Substitutions in a nanobody against a GIY-YIG domain protein

The nanobody covers a surface built from hydrophobic strands, neighbouring helices and polar loops, including the C-terminal tail. The target is a GIY-YIG domain-containing protein from Candidatus Firestonebacteria, possibly just one domain of it.

Target sequence: MYTVYVLLSKKDGKTYTGCTNNIERRISDHNNGKEIATKGRKPFIMIYSETYPDLSSARKREIYLKTGKGKEFIKENPTSPI

Starting nanobody: QVQLVESGGGLVQAGASLRLSCAASGSINDGYNYFMGWYRQAPGKQRELVAAIGWRGNLPNYADSVKGRFTISRDRAKNMVYLQMNSLKPEDTAVYYCNFGEYIGGKLYDSWGQGTQVTVSS

Here is the predicted structure of the unmutated complex.
């Protein structure tokens, strides 16, 4: 299972989007400064997620969520599917 | 506007337990994703995340220093969030703040409680 996730930085009020096969470890890594892409922006709260059975589908969705349209979707405070 | 009221702080000996409670009231839209959490601030230090929980995903996140000792939980029907604090250490001494947040329209909307003091003596 792959998780496409959106984090909110409580430091700068901006989001970060990623994809992982271990969401609990990845959030911990962001919040402990172990991720270069988000260094200096902790702490983070996950505000959105979706799960996919395969990496290809997850990566495609991650790419969309990083576009302007994907960011507008997140700004509408959507409910994460379970 | 969301108002937050913390309770359950106090003075305890090392190794003891405390349970913090936070009641959220006001303009809460149950249809929106919001998150609640506990932060703490010790004298001379910056406020740090202790634990947070999303509303519908129920995906708790903890600071490394409290993992295995603290448990965050929520009662959605009562708009309550709890922090069960076990095996307390003097290093846990701080003012603990409840936080309610939403990300809407590209903006973070934060509400904070007044804080509750937790003091752990050795």
């Amino acid at each position: 299972m792959y998780t496409v996730y959106v984090l909110l930085s409580k430091k700068d009020g901006k989001t970060y989007t990623g994809c992982t096969n271990n969401i609990e470890r990845r959030i911990s890594d962001h919040n402990n400064g172990k991720e270069i892409a988000t260094k200096g922006r902790k702490p983070f709260i996950m505000i959105y997620s979706e799960t996919y059975p395969d990496l290809s589908s997850a990566r495609k969705r991650e790419i969309y969520l990083k576009t302007g349209k994907g960011k507008e979707f997140i700004k509408e405070n959507p409910t994460s599917p379970i | 506007q969301v108002q937050l009221v913390e309770s359950g702080g106090g003075l305890v000996q090392a190794g003891a337990s405390l349970r913090l409670s936070c009641a959220a009231s006001g303009s809460i839209n149950d249809g929106y994703n919001y998150f609640m959490g506990w932060y703490r601030q010790a004298p001379g230090k910056q406020r740090e995340l202790v634990a947070a929980i999303g509303w519908r995903g129920n995906l708790p996140n903890y600071a490394d220093s409290v993992k295995g000792r603290f448990t965050i939980s929520r009662d959605r029907a009562k708009n309550m969030v709890y922090l069960q604090m076990n095996s307390l250490k003097p290093e846990d001494t701080a003012v603990y703040y409840c936080n309610f947040g939403e990300y809407i329209g590209g903006k973070l909307y934060d509400s904070w409680g007044q804080g509750t003091q937790v003091t752990v003596s050795s």

Nothing here is measured at the bench: all structures and effects on binding are computed. Numbering is sequential along each chain, rather than by an antibody scheme. Substitutions are always in the nanobody, and each design is made from and compared with the template, the best design so far.

We begin with L59N+G106S. Leu59 in CDR2 rests on the target's Met46, while Gly106 in CDR3 grazes its Gly13 and Lys75. In silico, the pair should lower affinity sharply. No reliable binding pose emerges. Losing a hydrophobic contact could explain this, but so could restricting a flexible glycine.

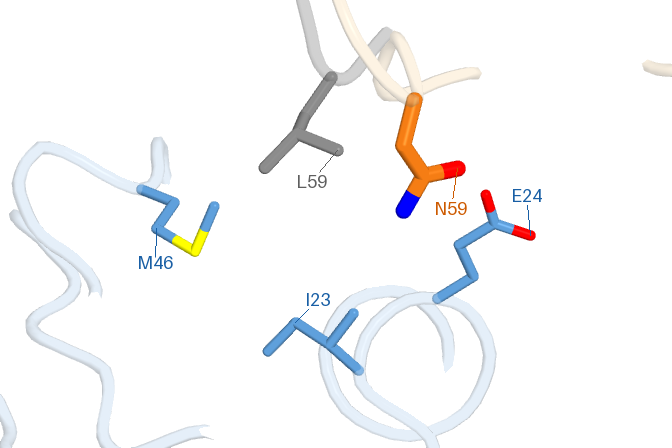
L59N overlaid on the template's pose near target Ile23, Glu24 and Met46, with the old side chain gray, the new one orange and target residues blue. Dashes in these pictures mark polar contacts in a single prediction; some don't hold up in repeat predictions, and the text doesn't count them.

L59I+I104F changes the same leucine, along with Ile104, which lies against the target's Asn77. The predicted grip is about as tight as before, so the template stays. Ile59 moves to the target's Ile23 and Glu24, and Phe104 to its Glu76, apparently trading contacts evenly.

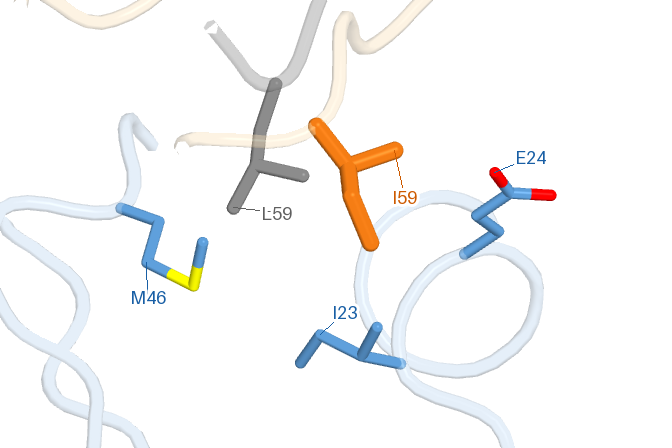
L59I with target Ile23, Glu24 and Met46.

In Y32M+Y103D, Tyr32 of CDR1 only brushes the target's Asn77, whereas Tyr103 of CDR3 nestles among its Leu8, Thr15, Ile47, Ile74 and Lys75. Predicted affinity falls steeply, and no dependable pose is found. The likelier cause is putting a small charged group where an aromatic ring covered hydrophobic surface.

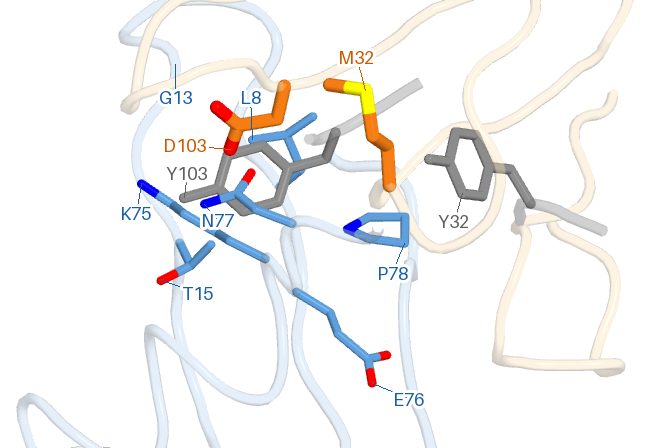
Y103D and Y32M near target Leu8, Thr15, Lys75 and Asn77.

Y32R+G105W alters Tyr32 and Gly105, whose backbone hydrogen-bonds to that of the target's Lys75. In silico, affinity should hardly change, and the template stays. Arg32 remains peripheral, while Trp105 keeps the backbone bond and leans on the target's Glu76. There seems to be room for bulk here, but little reward.

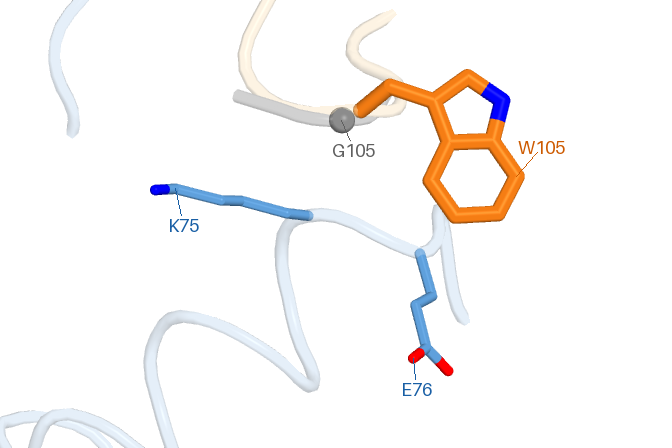
G105W with target Lys75 and Glu76.

Y32F+N99R pairs another change at Tyr32 with one at Asn99, which hydrogen-bonds to the target's Lys10. The modelled grip is far looser, with no trustworthy pose. Phenylalanine removes only a hydroxyl, so suspicion falls on placing a long, positive arginine beside a lysine.

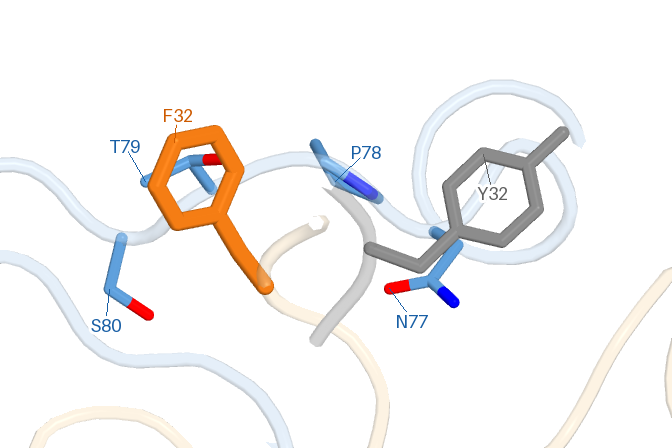
Y32F overlaid on the template's pose near target Asn77, Pro78, Thr79 and Ser80.

L59N+N61H replaces the CDR2 residues lying against the target's Met46 and Ile27, respectively. Predicted affinity drops heavily, and the pose is again uncertain. Asn59 is common to both poorly scoring CDR2 designs, suggesting that this position prefers a nonpolar side chain, although its partners may contribute.

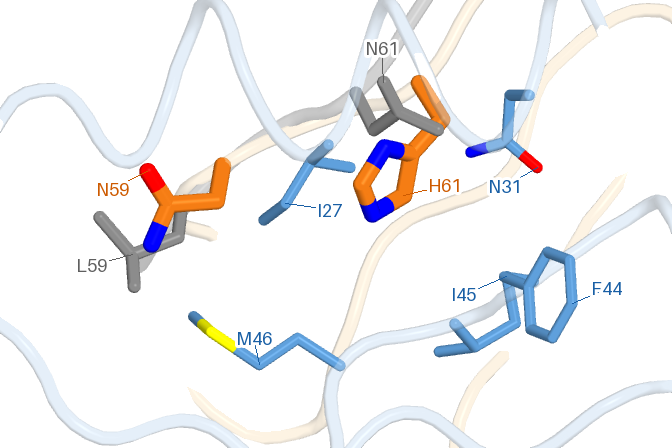
N61H and L59N near target Ile27, Asn31 and Met46.

F35D+L59I changes Phe35 in CDR1, which covers the target's Leu8, Lys10, Ile45 and Ile47, and Leu59, which meets its Met46. In silico, the pair should raise affinity, and it becomes the template. Asp35 retains contact only with Ile45, and Ile59 turns to Ile23 and Glu24. The nanobody's Asn33 gains packing and a hydrogen bond with the target's Ile47, and its Gly31 backbone bonds to Thr79. Removing the ring may let CDR1 settle closer, though neither substitution is tested alone.

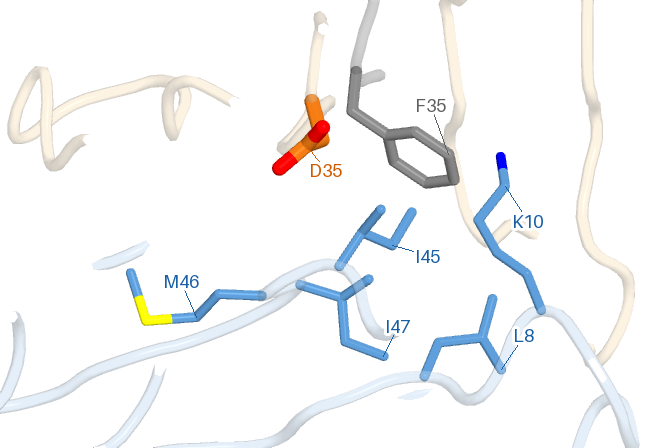
F35D with target Leu8, Lys10, Ile45 and Ile47.

Y32G+Y103W changes Tyr32, now resting on the target's Asn77, and Tyr103, in the patch around its Leu8 and Ile47. The computed grip is much looser. Trp103 keeps the tyrosine's contacts and bonds to the target's Gly13 backbone, but Gly32 loses contact and the nanobody's Gly31 and Asn33 lose hydrogen bonds. A disturbed CDR1 may outweigh the gain.

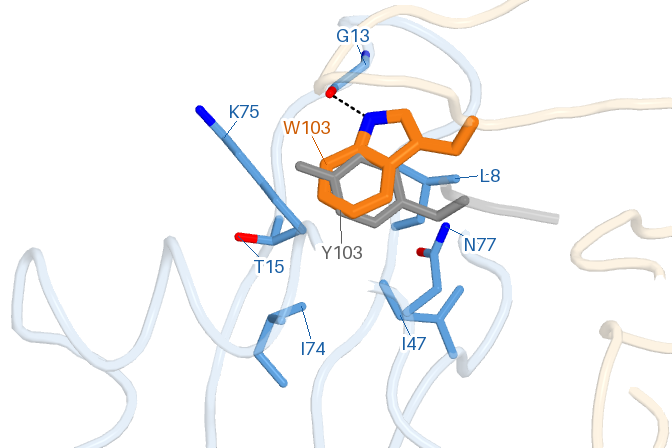
Y103W with target Leu8, Gly13, Thr15, Ile47 and Ile74.

In P60K+N99E, Pro60 starts against the target's Glu24 and Asn99 bonded to its Lys10. Predicted affinity falls. Glu99 forms a salt bridge with Lys10, but Lys60 finds no lasting partner, the pose shifts and CDR1 loses contacts with the target's tail. An attractive charge pair need not pay for a rearrangement.

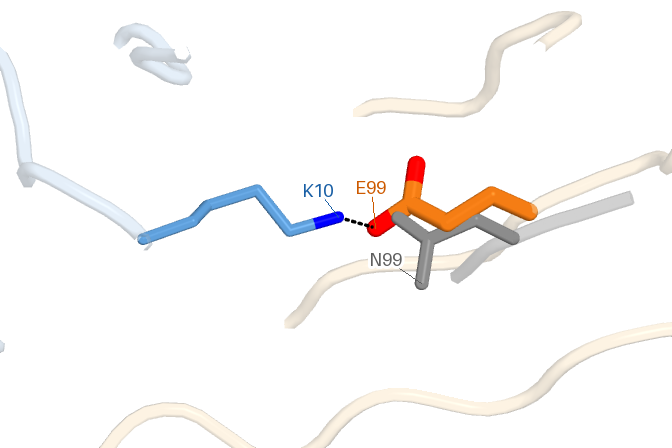
N99E with target Lys10.

N33Y+P60K combines that proline substitution with a change at Asn33, which hydrogen-bonds to the target's Ile47, Asn77, Pro78 and Ser80. In silico, affinity should stay about the same, so the template stands. Tyr33 gives up those bonds and lies against Asn77, while the Lys60 backbone bonds to Glu24. A new bond from the nanobody's Gly105 to Asn77 may help compensate. Lys60 appears tolerable, pointing tentatively to Glu99 for the previous loss.

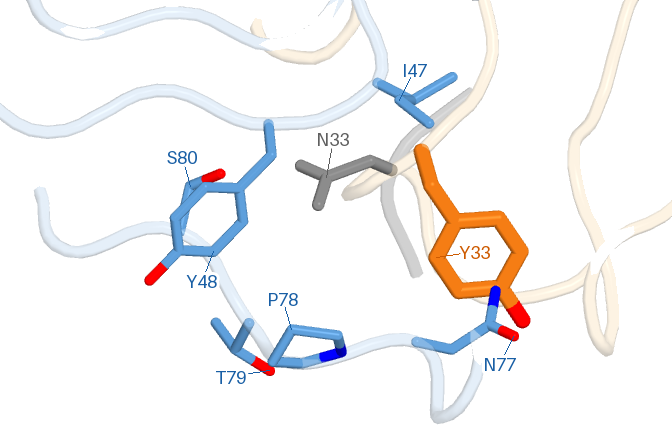
N33Y with target Ile47, Asn77, Pro78 and Ser80.

N33S+G101R changes Asn33 together with Gly101, which skims the target's Ile45. The predicted grip is far weaker, and no credible pose appears. Serine may be too short to span strand and tail, or arginine may crowd the interface.

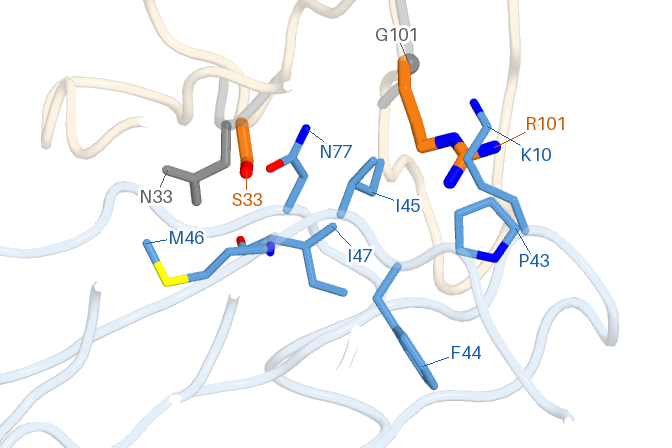
N33S and G101R overlaid on the template's pose near target Lys10, Ile45, Ile47 and Asn77.

D35L+Y103W replaces Asp35, beside the target's Ile45, and Tyr103 in the hydrophobic patch. Computed affinity falls a long way. Leu35 reaches the target's Lys10, Pro43 and Ile45, but the pose shifts and Trp103 holds only Leu8 and Ile47. Added bulk at both sites may unseat the loops.

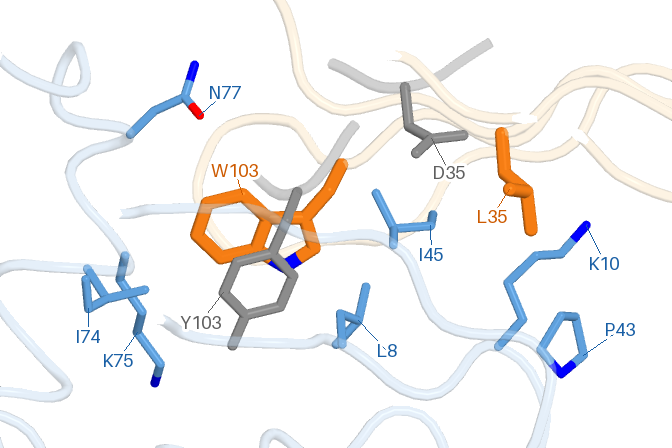
Y103W and D35L near target Leu8, Lys10, Pro43 and Ile45.

N61D+G105D changes Asn61, which touches the target's Ile27 and Ser28 and bonds to its Asn31, and Gly105, backbone-bonded to its Lys75. In silico, this should greatly lower affinity. Asp61 loses Ile27 and Asp105 loses the backbone bond. Neither forms a salt bridge, so both may pay for shedding water with little return.

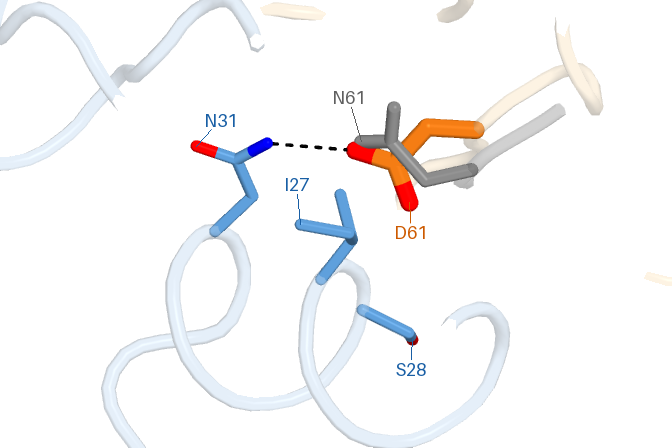
N61D with target Ile27, Ser28 and Asn31.

E102R+Y103W alters Glu102, which scarcely reaches the target's Ile45, and the closely packed Tyr103. The modelled grip is looser. Arg102 has no stable contact, while Trp103 adds hydrogen bonds to the target's Gly13 and Asn77. However, the pose shifts and the nanobody's Asn33 leaves Ile47, so CDR1 may again bear the cost.

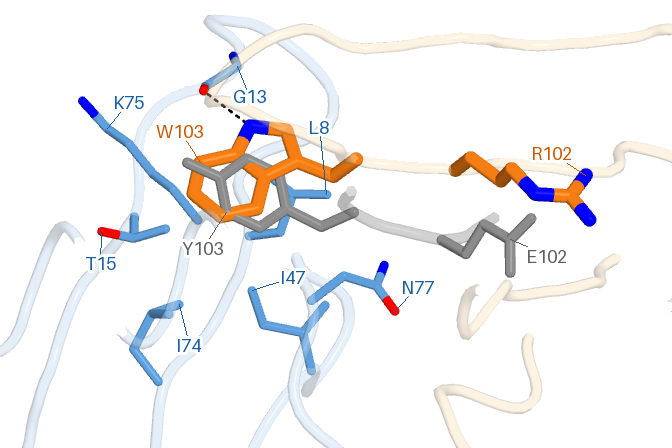
Y103W and E102R near target Leu8, Gly13, Ile47 and Asn77.

N99Q+D110T changes residues that hold the target's Lys10, Asn99 by a hydrogen bond and Asp110 by a salt bridge. Predicted affinity falls sharply. The nanobody adopts a different pose, with Gln99 only near Lys10 and Thr110 disengaged. Holding this lysine probably helps orient the binder.

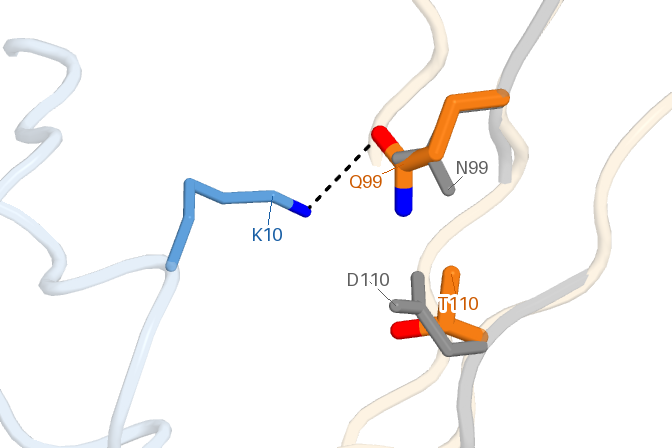
N99Q and D110T with target Lys10, the template overlaid on the new pose.

N33H+G57S changes Asn33, between the target's Ile47 and tail, and Gly57, which has no regular contact. In silico, the pair should raise affinity, and it becomes the template. His33 keeps the hydrogen bonds to the Ile47 and Pro78 backbones and adds packing against Pro78 and Thr79, while Ser57 just brushes Met46. The nanobody's Asp35 also gains a salt bridge to Lys10. A ring that both bonds and packs is the plausible benefit, though serine's share is unresolved.

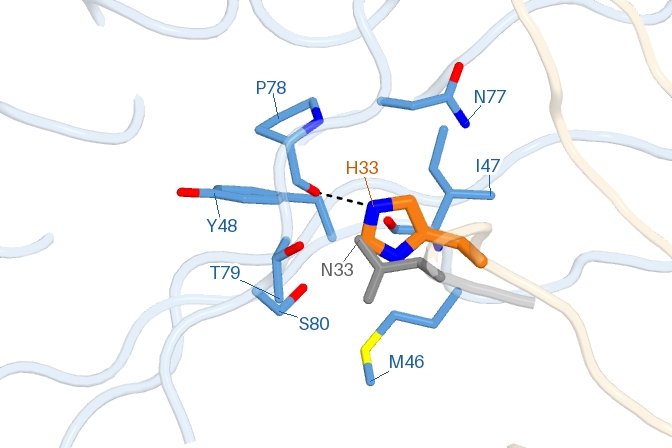
N33H with target Ile47, Asn77, Pro78 and Thr79.

Y32G+Y103W returns on this template, where Tyr32 rests on the target's Asn77, and Tyr103 contacts its Leu8, Ile47 and Ile74 and bonds to Asn77 through the backbone. The predicted grip is looser. Trp103 adds Lys75, but residues 103 and 105 lose their bonds to Asn77, and Gly32 hardly reaches it. A weaker hold on the tail may be responsible.

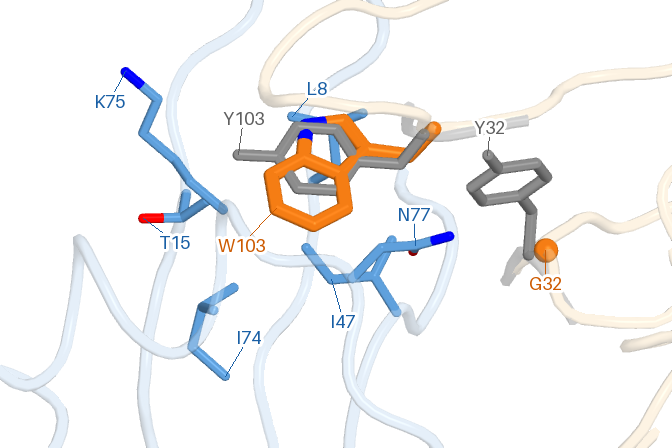
Y103W and Y32G near target Leu8, Ile47, Lys75 and Asn77.

Y103W+L108I changes Tyr103 alongside Leu108, which lies against the target's Leu8 and Lys10. Computed affinity falls. Ile108 keeps both contacts, but Trp103 exchanges Ile74 for Lys75, and the CDR3 bonds to Asn77 disappear. Tryptophan may be too large to seat this loop well.

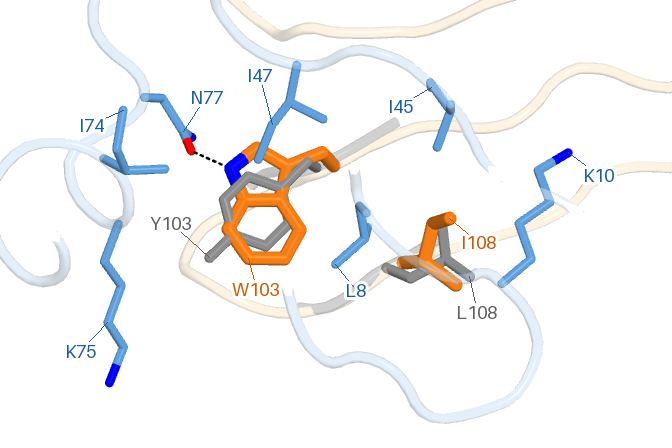
Y103W and L108I near target Leu8, Lys10, Ile74 and Asn77.

The best design overall carries N33H+F35D+G57S+L59I. It is predicted to bind far better than the starting nanobody, with a confidently modelled interface.

Final nanobody: QVQLVESGGGLVQAGASLRLSCAASGSINDGYHYDMGWYRQAPGKQRELVAAIGWRSNIPNYADSVKGRFTISRDRAKNMVYLQMNSLKPEDTAVYYCNFGEYIGGKLYDSWGQGTQVTVSS

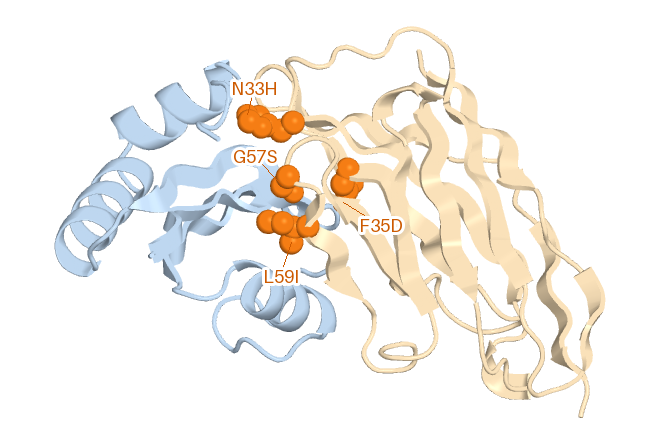
The final complex, with the target pale blue, the nanobody pale orange and side chains that differ from the start as orange spheres.

The predictions favor covering the target's Leu8, Ile47 and Ile74 with tyrosine at binder position 103, and surrounding its Lys10 with Asp35, Asn99, Asp110 and the nonpolar Leu108. They favor histidine at 33 to link the target's strand and tail, with Tyr32 and the CDR3 backbone holding its Asn77. On the helical side, they favor a hydrophobic residue at 59 near the target's Ile23 and neutral Asn61 against its Ile27 and Asn31. Framework residues Asp64 and Lys67 add polar contacts to the target's Lys34 and Ser28, respectively.

The predictions argue against tryptophan or aspartate at 103, asparagine at 59, arginine at 99 or 101, aspartates at 61 and 105 together, and loosening the hold on Lys10. Because every design changes a pair of residues, these preferences remain inferences, and a new contact is best judged by what happens to the rest of the interface.